User: A tyrosine on TraA, a protein from Enterobacterales, offers a binder both an aromatic ring and a hydrogen-bonding hydroxyl. How does this minibinder sit around it?

Target: MADRHHIPSEKLLKVFPELSSTESIIMVLYSLGVTAAAIAKNQNKSVKTVNNHLANIKLKLSTESTYDLRTLFYIRIMLRLVKSYSGEEVRVFSDLTVQQEDVLLLLTSGVSEREISYEKKMQDEEVSHLIIEASVKLCADDPSILKSLVCMKVMEHIMDTFS

Starting binder: MSWRDILKFILDQMTKHSGSSGNPAQKPFIEFLYKLLRKPLSDEELYKIVDQLDFIRELLIELVKKSEEEEEEEEEEEEEE

Co-folded model of the target and the binder:
């Protein structure tokens, strides 16, 4: 069997449970910088099919920007790495309450407000208010800026932890 | 193959594909992982890191294999008249 396209999906699905196996493969390759054309060739798909998958991924991860999709990927990977390595809750924003930070980190890693409400056992309005309060405290109401700021702060925290 | 060798493979391949994409998260993340490689981490610490990144390694291995197969096929076609 020289022609295999099987990629172990079990670990991958744990990173992005929102996505199908195919979507998760495309998400990772795209986030690593592989072009849509190269992904299409690697996965034996058309470029149109890959772009349709990227559009669906954006919908499932509540982002409108393909650029923000890559940032979201790295936020999620870093948060998983911190949790696995330290085992302790780590605060990256001293200006935020624990609830504000928890909601912000989930949101910027691609978890929808509805799913945050479900997981945290909060009303949708409570989650929305926490996000607004966090955005005000951080002076960052643009979603792309907010993701970039979270990415930078989590990275700084990880570097301090390993120093 | 050690955990450190696996991490270095992941990093080298991520660097190869990062280019000048302009994504603000990718370059700092790669730099962070290179800093980890310089530290005297225990096998347990390295395993925790690699375990979270192993799905990337699997995809990169397949990507490299496909690229090498395509280069070999192109070279054979160019040698024909």
């Amino acid at each position: 069997m020289a022609d295999r396209h099987h990629i172990p999906s079990e670990k991958l699905l744990k990173v992005f449970p929102e996505l199908s196996s195919t979507e998760s493969i495309i998400m990772v390759l795209y986030s690593l910088g592989v072009t849509a054309a190269a992904i299409a060739k690697n996965q034996n798909k058309s470029v149109k099919t890959v772009n349709n998958h990227l559009a669906n991924i954006k919908l499932k991860l509540s982002t409108e920007s393909t650029y923000d999709l890559r940032t979201l990927f790295y936020i999620r990977i870093m948060l998983r790495l911190v949790k696995s390595y330290s085992g302790e809750e780590v605060r990256v924003f001293s200006d935020l309450t624990v609830q504000q930070e928890d909601v912000l980190l989930l949101l910027t890693s691609g978890v929808s407000e509805r799913e945050i409400s479900y997981e945290k056992k909060m009303q949708d309005e409570e989650v929305s208010h926490l996000i607004i309060e966090a955005s005000v405290k951080l002076c960052a109401d643009d979603p792309s800026i907010l993701k970039s700021l979270v990415c930078m702060k989590v990275m700084e925290h990880i570097m301090d932890t390993f120093s | 193959m050690s955990w450190r060798d696996i991490l270095k493979f992941i990093l080298d391949q991520m660097t190869k594909h990062s280019g000048s994409s302009g994504n603000p998260a990718q370059k700092p993340f790669i730099e962070f992982l290179y800093k980890l490689l310089r530290k005297p981490l225990s096998d347990e610490e390295l395993y925790k890191i690699v375990d979270q990144l192993d799905f990337i390694r699997e995809l990169l291995i397949e990507l490299v294999k496909k690229s090498e197969e395509e280069e070999e096929e192109e070279e054979e076609e160019e040698e024909e008249e």

Reply: That is TraA's Y74, met by binder M14 from helix 1 and A25, Q26 and F29 from helix 2. Helix 3 runs across a largely hydrophobic surface edged by target K11, K41 and R80. The structures are computed, and every effect on binding described here comes from calculation rather than measurement.

User: What does the binder substitution Q52E do?

Reply: Q52, in helix 3, hydrogen-bonds to target R80 and rests against L81 and S84. The predicted effect is positive, so this variant becomes the parent, the design that subsequent substitutions build on and are compared with. Glutamate forms salt bridges with target K11 and R80, suggesting that negative charge suits this basic edge.

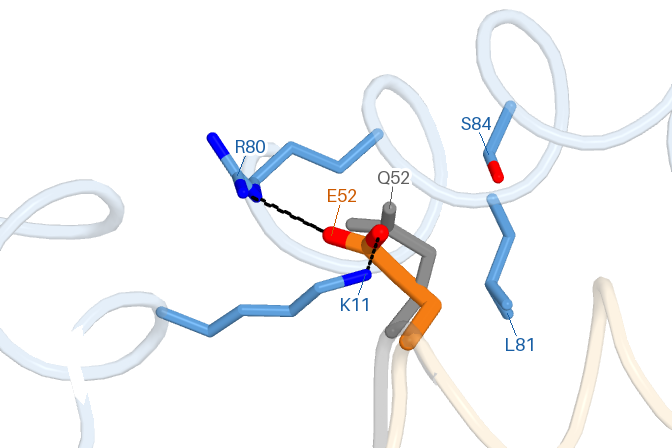
Q52E near target K11, R80, L81 and S84, with the old side chain gray, the new one orange and target residues blue. Here and below, any dashes link polar atoms that lie close in one sampled model; the text follows the consensus of the predictions, so the two can differ.

User: What about L36V, E52M and L63I together?

Reply: L36 in helix 2 touches target F162, E52 holds those salt bridges, and L63 in helix 3 meets target V34 and N42. The variant ranks far lower, and the parent stays. No reliable bound structure emerges, so losing the charge is only one possible cause.

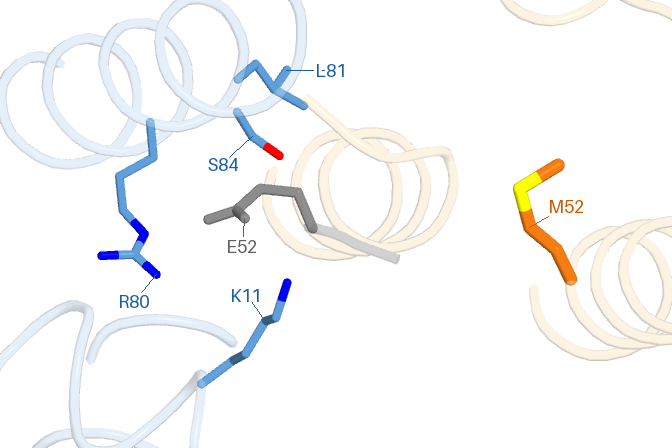
E52M, laid onto the parent's pose, near target K11 and R80.

User: And I49M with E58S?

Reply: Both are in helix 3, where I49 touches target F162 and E58 grazes target S9. Predicted affinity falls, and the pair is dropped. Methionine lies against target L81, serine finds no steady partner, and binder K48 loses target Y85. The packing may be poorer, but neither substitution can be singled out.

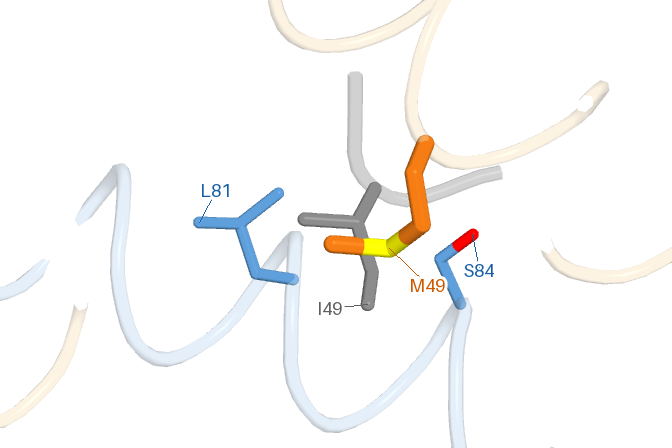
I49M near target L81 and S84, with the parent laid onto the new pose.

User: How do P28A and L59V fare?

Reply: P28 in helix 2 contacts target M155, and L59 in helix 3 contacts target I25 and V28. This variant comes out ahead in the prediction and becomes the parent. Alanine keeps M155, valine meets target V28 and L29, and binder F32 and I49 both gain target L81. Smaller side chains may let the helices settle better, though their separate effects are unknown.

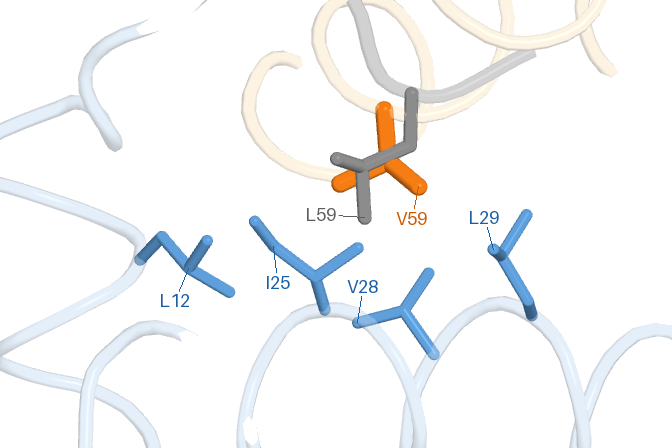
L59V among target L12, I25, V28 and L29.

User: What happens with N23V and F32Y?

Reply: The loop residue N23 hydrogen-bonds to target T71 and touches Y67 and R70. F32, in helix 2, nestles among target L81, I158, M159 and F162. The variant is expected to be a much weaker binder and is discarded. Its placement is uncertain, but valine cannot make that side-chain hydrogen bond, and tyrosine's hydroxyl may be costly to bury.

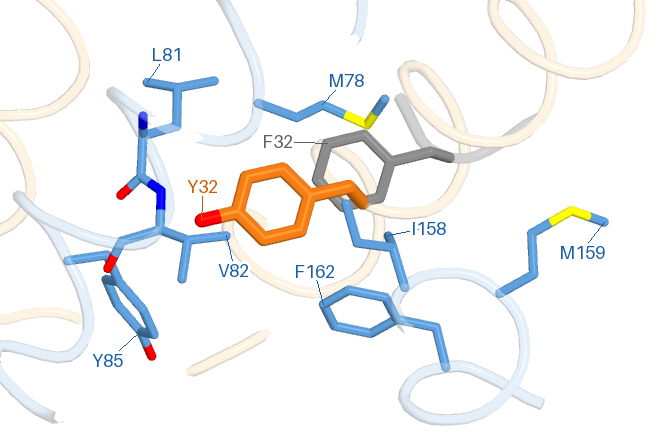
F32Y near target L81, I158, M159 and F162.

User: And F32L, K48Y and I61L?

Reply: F32 occupies that same hydrophobic patch. In helix 3, K48 touches target Y85, while I61 has no regular partner. Predicted affinity is about unchanged, so the parent stays. Leucine at 32 keeps target I158 and F162, the tyrosine only brushes target S84, and position 61 remains free. A smaller nonpolar residue seems tolerable at 32, at least in this combination.

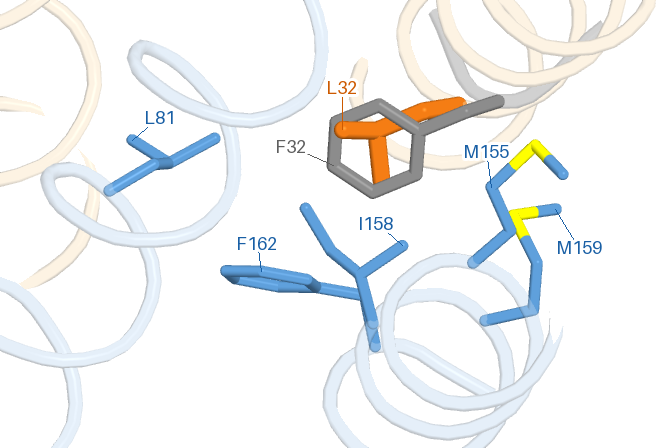
F32L beside target L81, I158, M159 and F162.

User: What does F55H do alone?

Reply: F55, in helix 3, sits in a pocket formed by target K11, L12, V15, V28, F73 and I77. The predicted effect is strongly negative, and phenylalanine stays. Histidine retains only L12 and V15. Its smaller, more polar ring probably fills this greasy pocket poorly and gives up favorable interactions with water on entering.

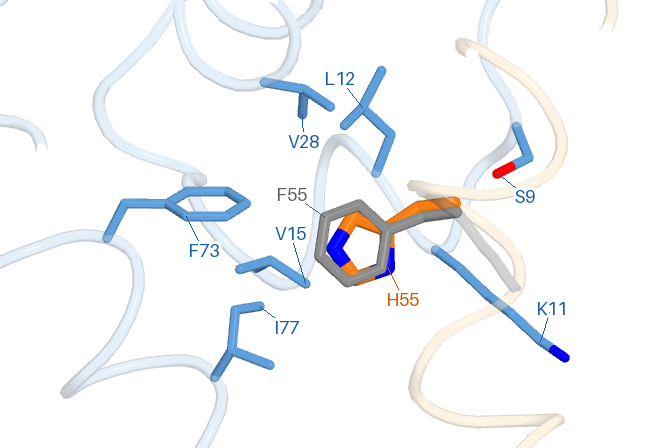
F55H among target L12, V15, V28, F73 and I77.

User: How about S20R?

Reply: S20 lies in a loop, just skimming target G33 and T35. The variant ranks about level and is not kept. Arginine makes no lasting contact, so it likely stays in solvent, where its charge adds little.

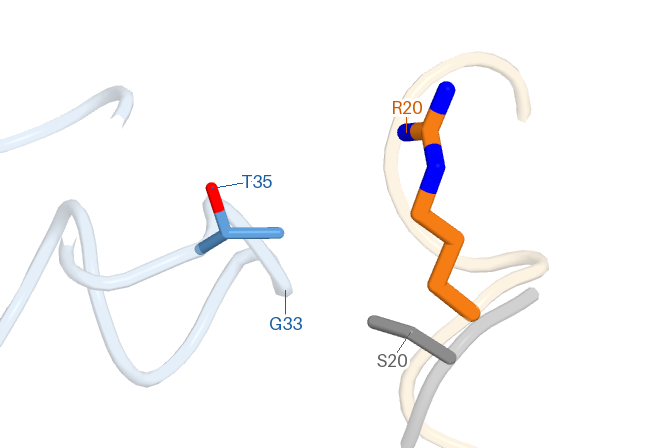
S20R near target G33 and T35.

User: What about M14Q, Q26R and E58I?

Reply: M14 leans on target L32 and Y74. Q26 also touches Y74 and hydrogen-bonds to the backbone of target L32, while E58 now hydrogen-bonds to target S9. Predicted affinity falls sharply, leaving the parent in place. Q14 keeps both partners and adds a hydrogen bond to Y74, but R26 loses the backbone bond, and I58 trades S9 for contact with target I7. The lost hydrogen bonds may outweigh the gain, though the blame cannot be divided.

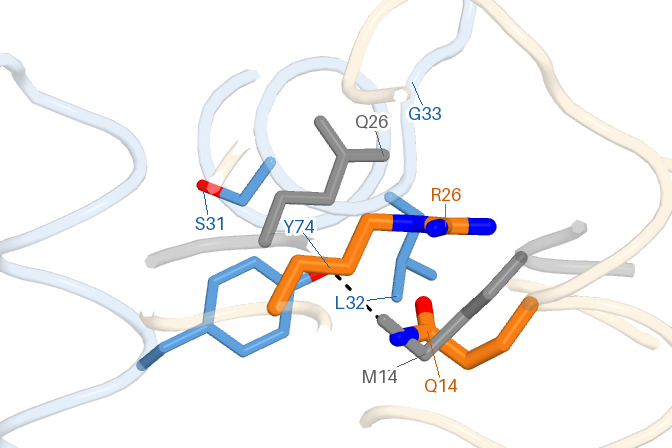
Q26R and M14Q around target L32 and Y74.

User: And H17Y, L63F and K66R?

Reply: H17 in helix 1 touches target G33 and V34. In helix 3, L63 contacts target L29 and N42, and K66 hydrogen-bonds to the N42 backbone. This variant is expected to be a stronger binder, and all three carry forward. Y17 keeps V34, R66 rests on N42, and F63 spans L29, V34 and N42, with a hydrogen bond from its backbone to N42. Binder N23 and Q26 also gain hydrogen bonds to target D68 and Y74, respectively. The benefit may come from several small adjustments.

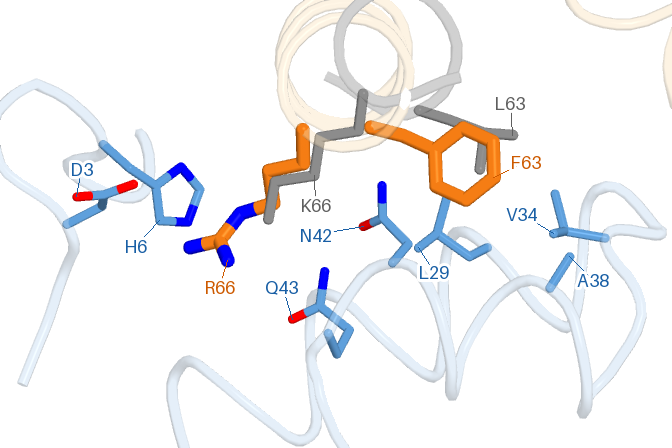
L63F and K66R near target L29, V34 and N42.

User: What do A25L and E70K do?

Reply: A25 touches target T71, and E70, far along helix 3, lies against target K41. The predicted effect is roughly neutral, so neither is adopted. Leucine adds target Y74, M78 and C151, while lysine adds target N42 and a hydrogen bond to N44. Binder F32, however, loses target M78 and L81, so gains and losses may cancel.

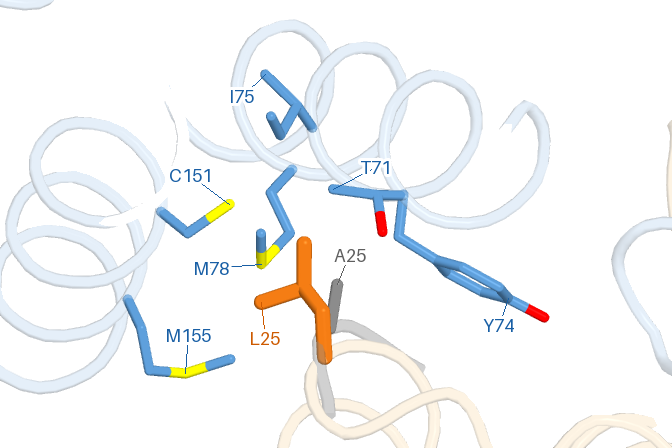
A25L among target T71, Y74, M78 and C151.

User: How does F55P fare?

Reply: F55 still fills the pocket running from target K11 and L12 to F73 and I77. The variant comes out behind in the prediction and is set aside. Proline reaches only K11 and L12. As with histidine, an underfilled pocket is the likely cost, and proline may also strain the helix.

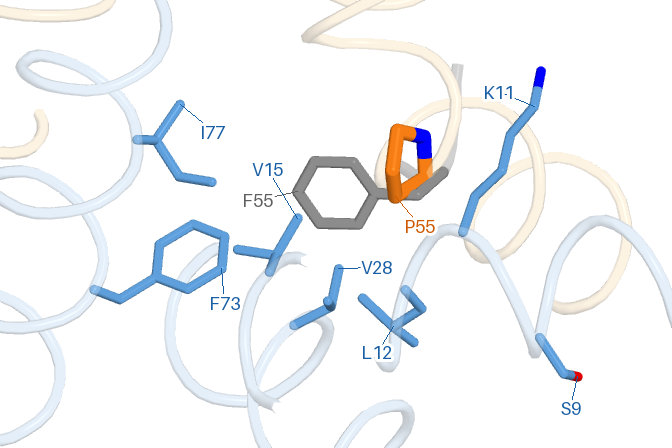
F55P with target K11, L12, V15, V28, F73 and I77.

User: And F32L with E70I and E80L?

Reply: F32 now contacts target M78, L81, V82, Y85, I158, M159, F162 and S163. E70 touches target K41, and E80, in the tail, has no steady partner. Predicted affinity hardly moves, and the parent stays. Leucine at 32 again keeps I158 and F162, I70 keeps K41, and L80 remains unengaged. The contacts do not explain why so much lost packing costs so little.

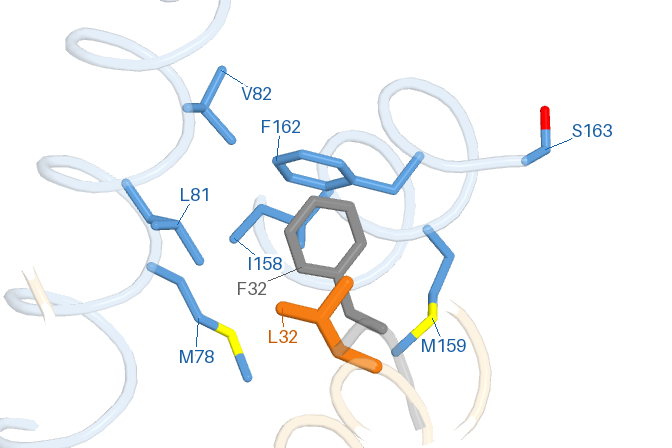
F32L near target M78, L81, I158 and F162.

User: What does L60A do?

Reply: L60, in helix 3, rests against target L32. The variant ranks about the same and is not carried forward. Alanine loses that contact, which suggests it contributes little, perhaps because binder M14 and I56 also cover target L32.

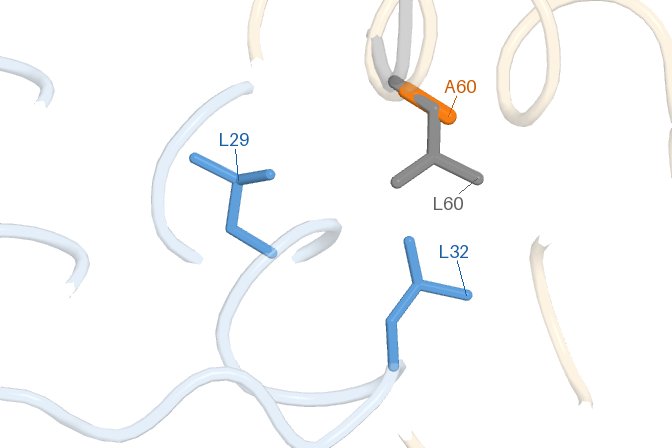
L60A beside target L29 and L32.

User: And L60M?

Reply: This replaces the same leucine against target L32. It comes out about even in the prediction, so leucine stays. Methionine preserves the contact, and together with alanine it suggests a position tolerant of different nonpolar sizes.

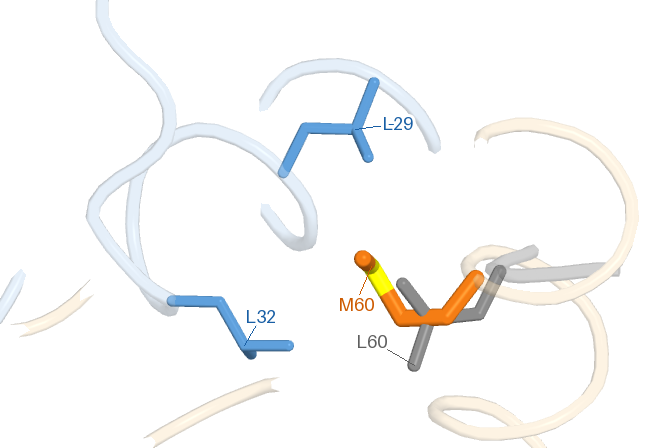
L60M beside target L29 and L32.

User: What about F32L, L33F and F63E?

Reply: F32 covers its broad patch, neighboring L33 grazes target L81, and F63 lies across target L29, V34 and N42. The variant ranks far lower and is dropped. Leucine at 32 now meets target M78, M155 and M159, F33 has no stable contact, and E63 keeps only N42. Since F32L is tolerated in other combinations, suspicion falls on a charge beside hydrophobic L29 and V34, or on extra bulk at 33, but neither is isolated.

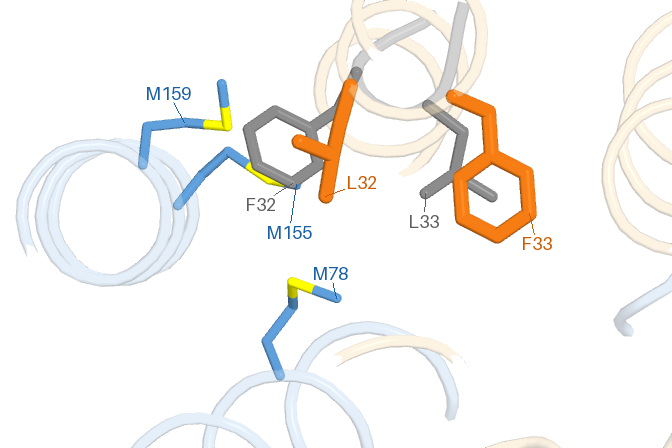
F32L and L33F near target M78, M155 and M159, with the parent laid onto the new pose.

User: How do E45V, E52L and E74L fare?

Reply: All are in helix 3. E45 brushes target Y85, E52 touches target L81 and forms a salt bridge with R80, and E74 pairs with target K41. The predicted effect is negative, so the glutamates stay. Valine contacts Y85 and L52 still meets R80 and L81, but L74 has no partner. Both salt bridges vanish, and hydrophobic contact probably fails to replace them.

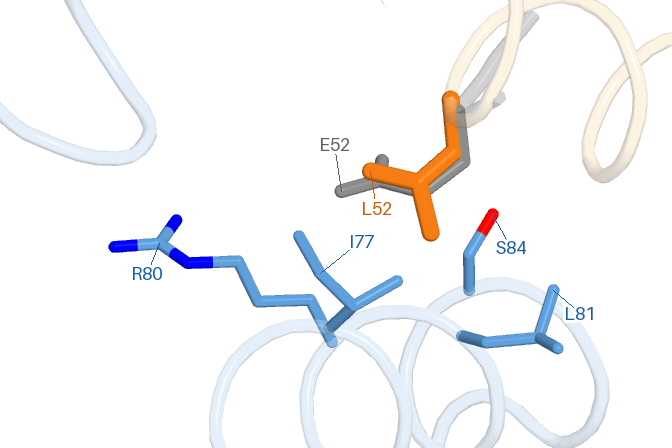
E52L near target I77, R80, L81 and S84.

User: What does reverting with F63L do?

Reply: F63 touches target L29, V34 and N42, with its backbone bond to N42. Predicted affinity stays about level, and the parent is retained. Leucine keeps only L29, so the ring seems dispensable, and the earlier gain cannot be assigned to L63F alone.

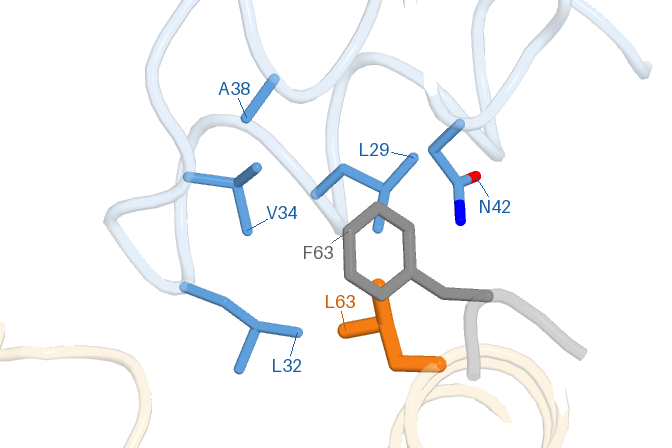
F63L near target L29, V34 and N42.

User: Which design is best overall?

Reply: The parent carrying Q52E, P28A, L59V, H17Y, L63F and K66R. It ranks far higher than the start, and its interface is predicted with confidence.

Its sequence: MSWRDILKFILDQMTKYSGSSGNPAQKAFIEFLYKLLRKPLSDEELYKIVDELDFIREVLIEFVKRSEEEEEEEEEEEEEE

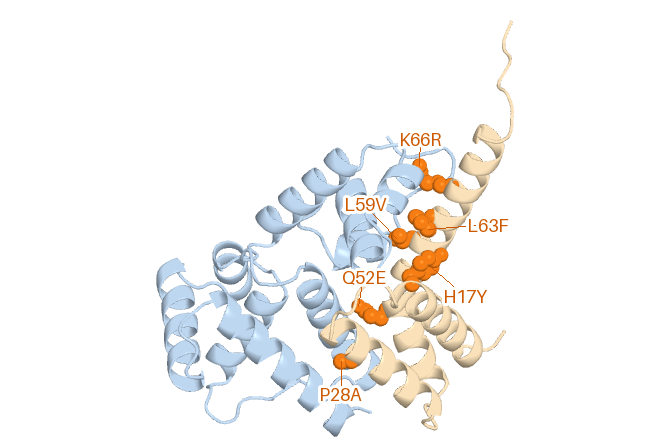
The whole final complex, with TraA pale blue, the binder pale orange and side chains that differ from the start as orange spheres.

User: So what does TraA want from a binder?

Reply: The predictions most clearly favor phenylalanine at binder position 55, filling the pocket around target L12, V28 and F73, and glutamate at 52, pairing with target R80. Position 32 suits a nonpolar side chain, phenylalanine or leucine, against target I158 and F162. Either also serves at 63, against target L29.

Evidence from combined substitutions is less direct. It favors keeping binder N23 and Q26 for hydrogen bonds around target T71 and Y74, the compact pair A28 and V59, and Y17 with R66. Binder positions 20, 60 and 70 appear permissive.

The predictions argue against histidine or proline at 55, and against combinations that remove the salt bridges or put polar groups at 32 or 63. Extra contacts alone do not reliably raise predicted affinity.